# Design review: a minibinder against heme-binding protein

The target is a heme-binding protein from Alphaproteobacteria.

Target sequence: MTELTIPSRKLTHDGVRRLIDAAVDKANELGVPVGIAIAGDGARIVGYLLMDGARPLAQESASAKAMTAASHRMPTHKIPYDVGMGLSVTTQGKVIPLRGGLPIVIDGHCVGGIGCGSGTGEEDEVIARAALAAIGAENPEA

Starting binder sequence: SKIEEEILKEFEEFLRVLGEDAGNDEKVIQEALKLMEQAMKAFKEGDFDKGVKILEQIVELLKENGFITDQDQEFAVIRKLGKLALRFFHN

Here is the predicted structure of the unmutated complex.
């Protein structure tokens, strides 16, 4: 018999809160206020925080990075720039090949994405990696 | 066409705001507008990949000439180019 459904994993709202809190802690440690976005397994935003002092555009850039990492299941900087540009055209900027978004992988399952904006790409990525480490999620290679 | 002219006018206005700190280098603005015309021509001819490559060239031109100096500006440009390109297809 062919199975018509499979089990799946969903990031809980407590997981979202822990990710955001850990990202805020790391951003404060670095002195780099950022926007922090969490996308769920459907690549839709399920959590967001704009830190005081982050630029307003960070709301949109962090969200795009989170959704991109969730949908592609890879760090956003590993998407070839030309592929990401083409997808940005068709998604009106929701897919973005800019550093600072990482997939959220727990026990081998991608359950979403985290994105940070307003720092440099490297700072945004460091903050996102710290958040993943704080919840014991896998940290993809650079 | 009227839509192409409206897109180029909107892109020029965007570039002049973006380039304020770079001194609004007229040569860079005119080259970016020329590239945008070429991208729209490629899209009209059905060559999506060529059009996208030209949009990438616009981003590189703006980075090389100080119009884009950080990731927020790069995001803003990519999104603007995407919205303008989609408007061309929609109309």
């Amino acid at each position: 018999m062919t199975e018509l459904t499979i089990p799946s994993r969903k990031l809980t709202h407590d997981g979202v809160r822990r990710l955001i809190d850990a990202a805020v802690d790391k951003a404060n440690e670095l002195g780099v206020p950022v926007g922090i976005a969490i996308a769920g397994d459907g690549a839709r935003i399920v959590g967001y925080l704009l830190m005081d002092g982050a630029r307003p555009l960070a709301q949109e850039s962090a969200s795009a990075k989170a959704m991109t990492a969730a949908s592609h299941r890879m760090p956003t900087h590993k998407i070839p720039y030309d592929v990401g540009m083409g997808l940005s055209v068709t998604t009106q900027g929701k897919v973005i090949p800019l550093r600072g978004g990482l997939p959220i992988v727990i026990d081998g399952h991608c359950v979403g994405g985290i994105g940070c904006g307003s720092g440099t790409g490297e700072e945004d990525e460091v903050i996102a990696r710290a958040a993943l480490a704080a919840i014991g999620a896998e940290n993809p290679e650079a | 066409s009227k839509i192409e002219e409206e897109i180029l006018k909107e892109f020029e206005e965007f570039l002049r705001v973006l380039g304020e700190d770079a001194g609004n280098d007229e040569k860079v603005i005119q080259e970016a507008l020329k590239l945008m015309e070429q991208a729209m021509k490629a899209f009209k001819e059905g060559d999506f990949d060529k059009g996208v490559k030209i949009l990438e060239q616009i981003v590189e031109l703006l980075k090389e000439n100080g119009f884009i100096t950080d990731q927020d500006q790069e995001f803003a440009v990519i999104r603007k180019l995407g919205k303008l390109a989609l408007r061309f297809f929609h109309n």

All structures and binding outcomes here are computed predictions, not measurements.

## Round 1: L86Y

Binder L86, on helix 4, touches target Q92. L86Y is predicted to improve binding and becomes the parent, the design that subsequent edits build on. Tyrosine keeps that contact and adds target V89 and T90, so its ring probably helps by covering more surface.

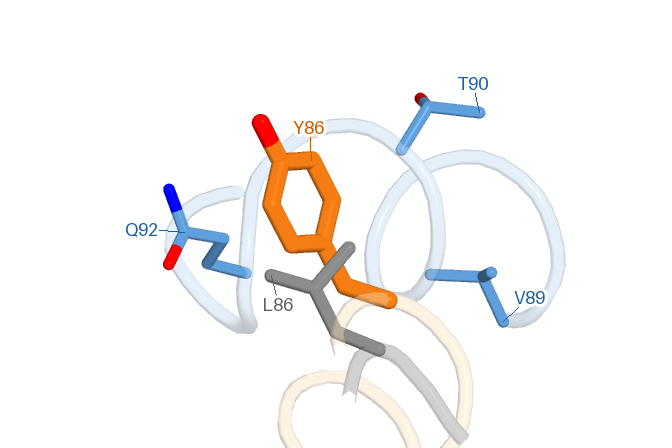
L86Y beside target V89, T90 and Q92, with the old side chain gray, the new one orange and target residues blue. Only one of the repeated predictions is pictured each time, with dashes for its possible hydrogen bonds; a bond that most other predictions lack is treated as absent in the text.

## Round 2: E74V/A76W/K83R

On helix 4, binder E74 hydrogen-bonds to target Y81 and touches L98, A76 grazes target L57, and K83 meets target Q92. Predicted affinity for E74V/A76W/K83R goes down, so the parent stays. Tryptophan packs against L57 and arginine keeps Q92, but valine loses Y81, and binder D72 loses its salt bridge to target R55. The lost polar contacts may matter, though no edit is isolated.

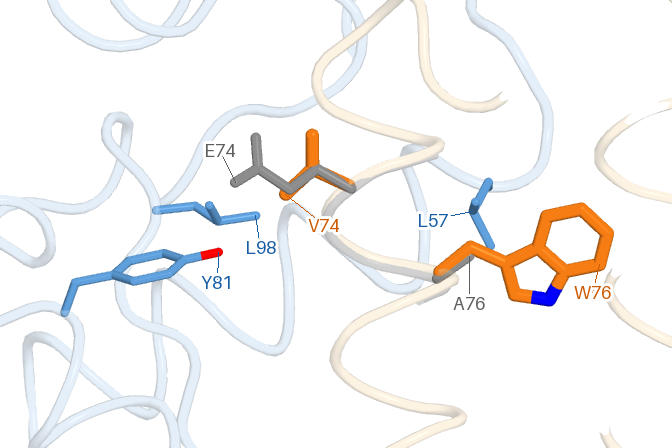
E74V and A76W with target L57, Y81 and L98.

## Round 3: F75A

Binder F75, on helix 4, lies against target L57, E60, S61, A64 and I96. The model says F75A strengthens the interface, and it is carried forward. Alanine touches only S61, while binder R79 gains hydrogen bonds to the backbone of target E60 and G93. Despite its contacts, the ring may have kept the helix from settling against the target.

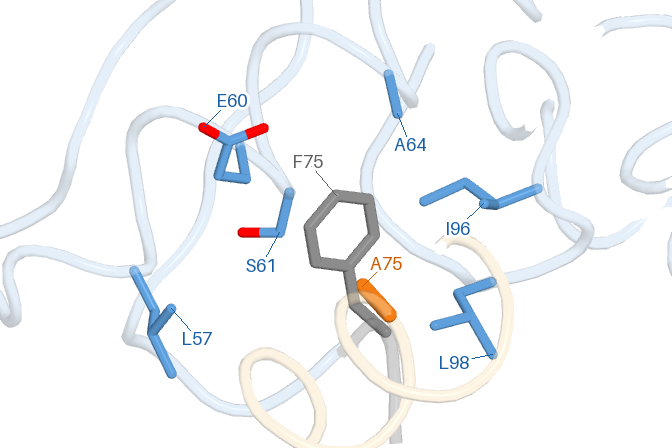
F75A with target L57, E60, S61, A64 and I96.

## Round 4: R79Q

Besides those backbone bonds, binder R79 on helix 4 forms a salt bridge with target E60 and touches G93 and I96. R79Q leaves the modelled complex about as stable, and the parent stays. Glutamine loses E60 but keeps G93 and I96, suggesting that the charge pair is dispensable.

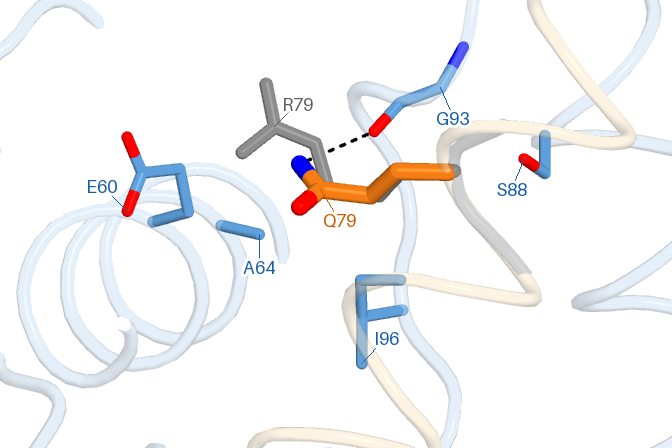
R79Q with target E60, G93 and I96.

## Round 5: G82Y

Binder G82, on helix 4, lightly brushes target S88, V89, Q92 and G93. In this model, G82Y appears to leave the binder far worse at binding, and it is dropped. The complex cannot be modelled reliably, so new contacts are unknown. A tyrosine ring probably has no room where the helix passes so close.

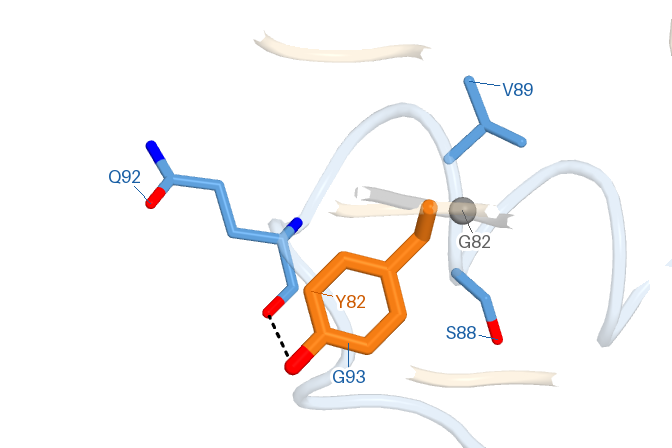
G82Y with target S88, V89, Q92 and G93.

## Round 6: D70E/E74V/K83T

Binder loop residue D70 forms a salt bridge with target R55, E74 bonds to target Y81, and K83 touches target Q92. Introduced together, D70E/E74V/K83T is a large predicted setback and is not kept. E70 preserves its bridge and T83 bonds to the Q92 backbone, but the Y81 bond and binder D72's bridge to R55 disappear. Both losses echo round 2, making the shared E74V a suspect.

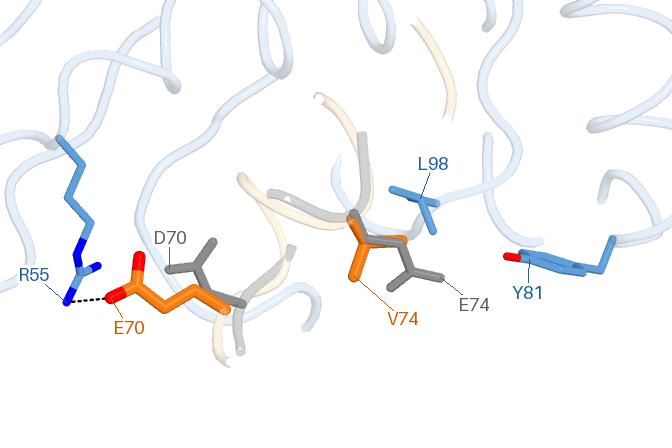
E74V and D70E with target R55, Y81 and L98.

## Round 7: D70S

Binder D70, just before helix 4, packs against target R55 and pairs with its charge. D70S has essentially no effect on predicted binding, and the parent stays. Serine hardly reaches R55, while binder Q71 gains a bond to the backbone of target R99. This bridge may be expendable because binder D72 also pairs with R55.

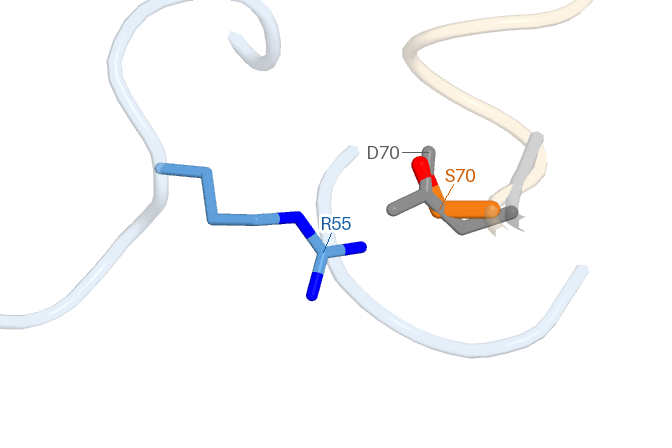
D70S with target R55.

## Round 8: V52I

Binder V52, on helix 3, rests on target M85 and G86. Predicted affinity for V52I is flat, so valine stays. Isoleucine touches the same residues, while binder F48 loses contact with target V89. The extra carbon seems to add no net packing.

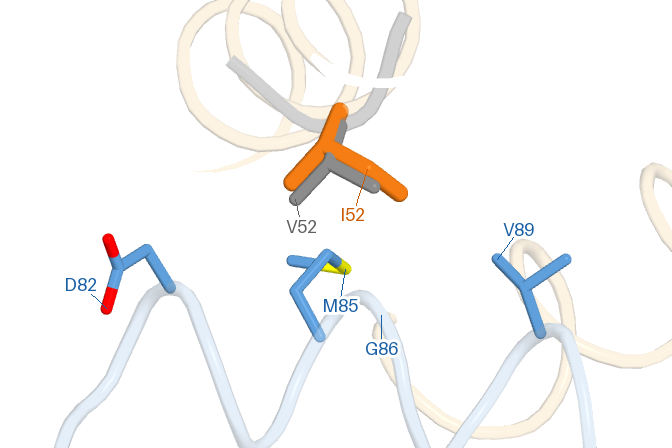
V52I with target D82, M85, G86 and V89.

## Round 9: E74F

Binder E74 hydrogen-bonds to target Y81 and lies against both Y81 and L98. The model says E74F greatly weakens the interface, and it is dropped. Phenylalanine touches both residues but cannot make the bond. Binder L55 also loses target M85, and binder Q71 its bond to target K65. Nonpolar contact apparently cannot replace the carboxylate, and the ring may disturb its neighbours.

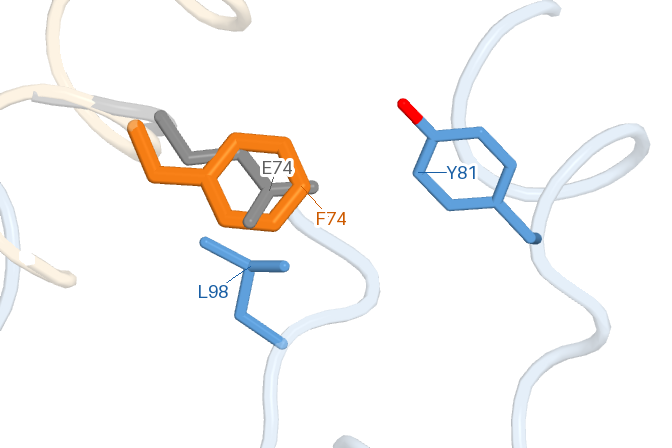
E74F with target Y81 and L98.

## Round 10: D70L/Q71F/R79Q

Binder D70 pairs with target R55, Q71 on helix 4 hydrogen-bonds to target K65, and R79 pairs with target E60. The computed outcome of D70L/Q71F/R79Q is a strongly destabilized complex, so the parent stays. All those polar links vanish, as does binder D72's bridge to R55, and F71 meets target G121 instead. Since R79Q alone is neutral, the other edits or the combination probably account for the drop.

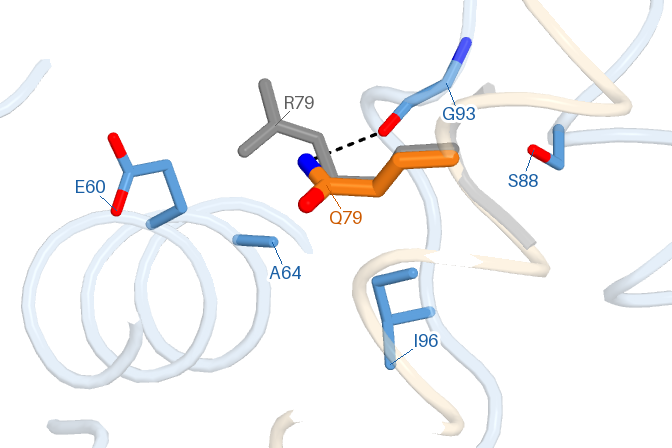
R79Q with target E60, G93 and I96.

## Round 11: Y86M

Binder Y86 covers target V89, T90 and Q92. In this model, Y86M appears to leave the binder worse at binding, so tyrosine stays. Methionine reaches only Q92, like the starting leucine, supporting the idea that coverage of V89 and T90 matters.

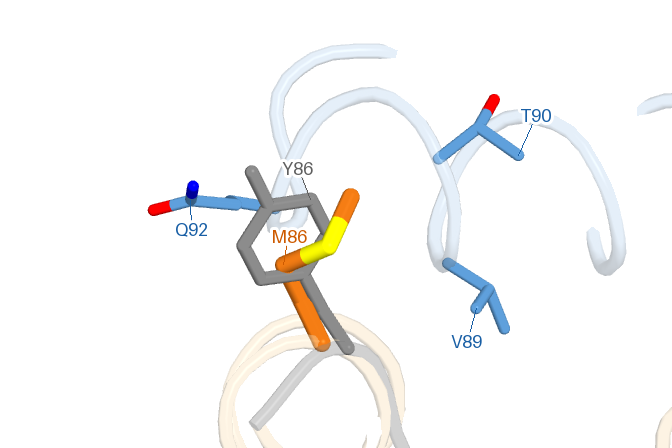
Y86M with target V89, T90 and Q92.

## Round 12: V52S

Binder V52 makes nonpolar contact with target M85 and G86. Introduced into the parent, V52S is a setback for predicted binding and is discarded. Serine only skims those residues, and binder E56 loses target D82 and M85. With isoleucine tolerated, the site seems to need some hydrophobic bulk.

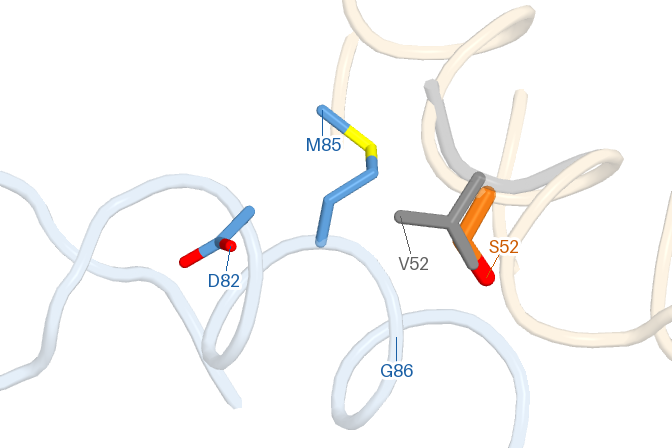
V52S with target D82, M85 and G86.

## Round 13: E56Y/G82Q/K83L

Binder E56, on helix 3, touches target Y81, D82 and M85; G82 skims target S88, V89, Q92 and G93; and K83 meets Q92. E56Y/G82Q/K83L sharply weakens predicted binding and is dropped. No dependable arrangement of the complex emerges. Crowding at binder position 82 is plausible, as in round 5, but the other edits may contribute.

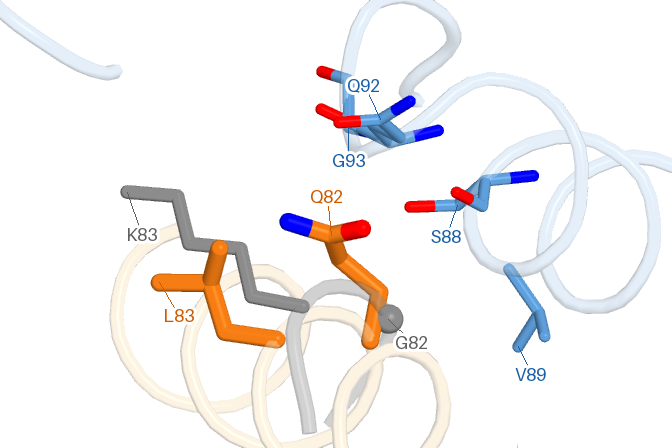
G82Q and K83L with target S88, V89, Q92 and G93.

## Round 14: E74S

Binder E74 spans target L98 and Y81, bonding to the latter. Predicted affinity for E74S goes down, and glutamate stays. Serine loses Y81 and scarcely reaches L98, while binder L55 and Q71 lose the same contacts as with E74F. Polarity alone seems insufficient without glutamate's reach.

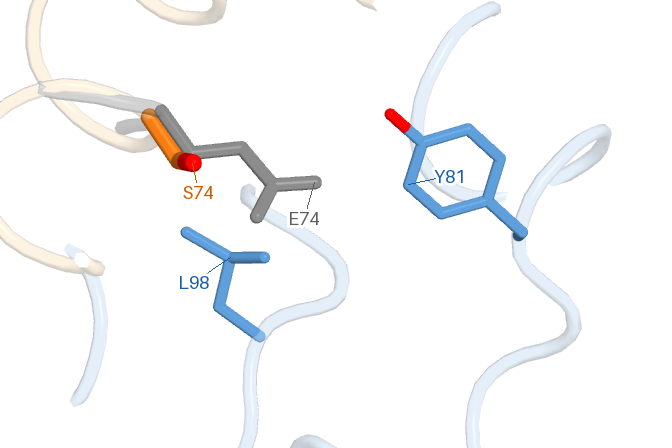
E74S with target Y81 and L98.

## Round 15: D72E

Binder D72, on helix 4, pairs with target R55, touches L57 and A58, and hydrogen-bonds to S61 and the S118 backbone. The model says D72E leaves the interface about as strong, and the parent stays. Glutamate keeps both hydrogen bonds and touches target R55, G117 and S118, but loses the salt bridge and approaches the like charge of target D124. A bond gained between binder Q71 and the target R99 backbone may compensate.

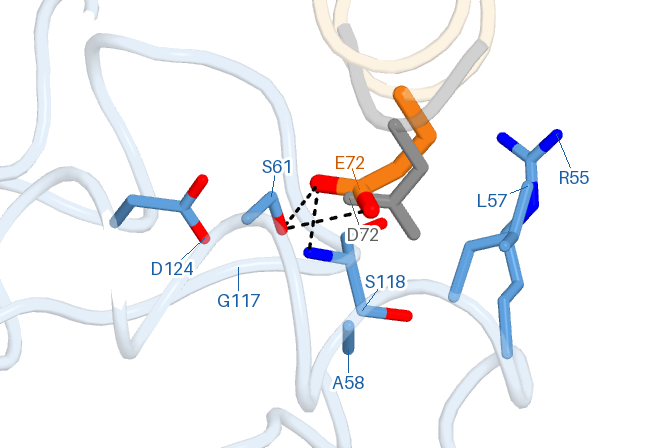
D72E with target R55, S61, G117, S118 and D124.

## Round 16: K83Q

Binder K83 lies against target Q92. The predicted outcome of K83Q is essentially unchanged stability, so lysine stays. Glutamine keeps the same contact, which suggests that it needs no positive charge.

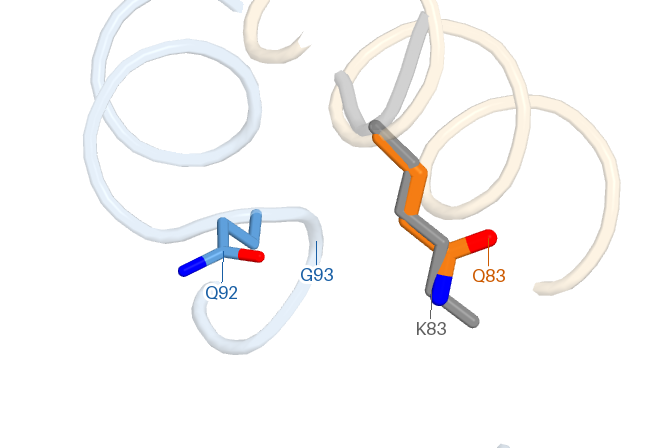
K83Q with target Q92 and G93.

## Round 17: E56V/D70N/R79I

Binder E56 touches target Y81, D82 and M85, while D70 and R79 form salt bridges with target R55 and E60, respectively. In this model, E56V/D70N/R79I appears to leave the binder better at binding, and it becomes the parent. V56 keeps the same neighbours, N70 touches R55, and I79 packs against target E60 and G93. Both bridges go, while binder Q71 gains the bond to target R99's backbone, also seen in neutral and weaker variants. Removing a negative charge beside D82 may help, but no single edit can be credited.

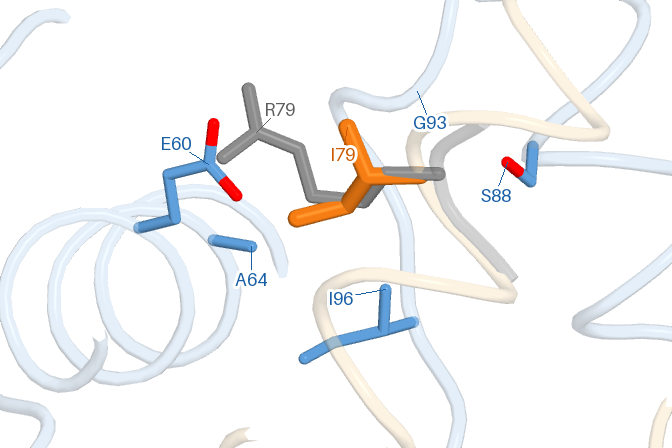
R79I with target E60, G93 and I96.

## The best design

The round 17 design ranks highest. It carries E56V/D70N/F75A/R79I/L86Y, has a confidently modelled interface, and is predicted to bind far better than the start.

Final sequence: SKIEEEILKEFEEFLRVLGEDAGNDEKVIQEALKLMEQAMKAFKEGDFDKGVKILVQIVELLKENGFITNQDQEAAVIIKLGKLAYRFFHN

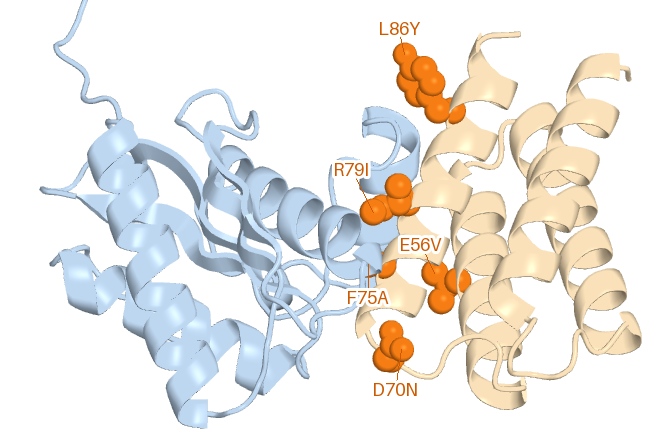
The final complex, with the target pale blue, the binder pale orange and side chains that differ from the start as orange spheres.

## What this target wants

Binder helix 4 carries most of the interface. The predictions favor glutamate at 74 to bond with target Y81, alanine over phenylalanine at 75, glycine at 82, and tyrosine at 86 to cover target V89, T90 and Q92. Binder Q71 and D72 supply hydrogen bonds, and I78, never edited, packs against target M85, I96 and L98.

On helix 3, the predictions favor valine or isoleucine at 52, against target M85 and G86. Binder V56 is supported only together with N70 and I79. Binder positions 70, 79 and 83 each tolerate losing their charge.

The predictions argue against bulk at binder position 82, replacing E74, serine at 52, and giving up the ring at 86.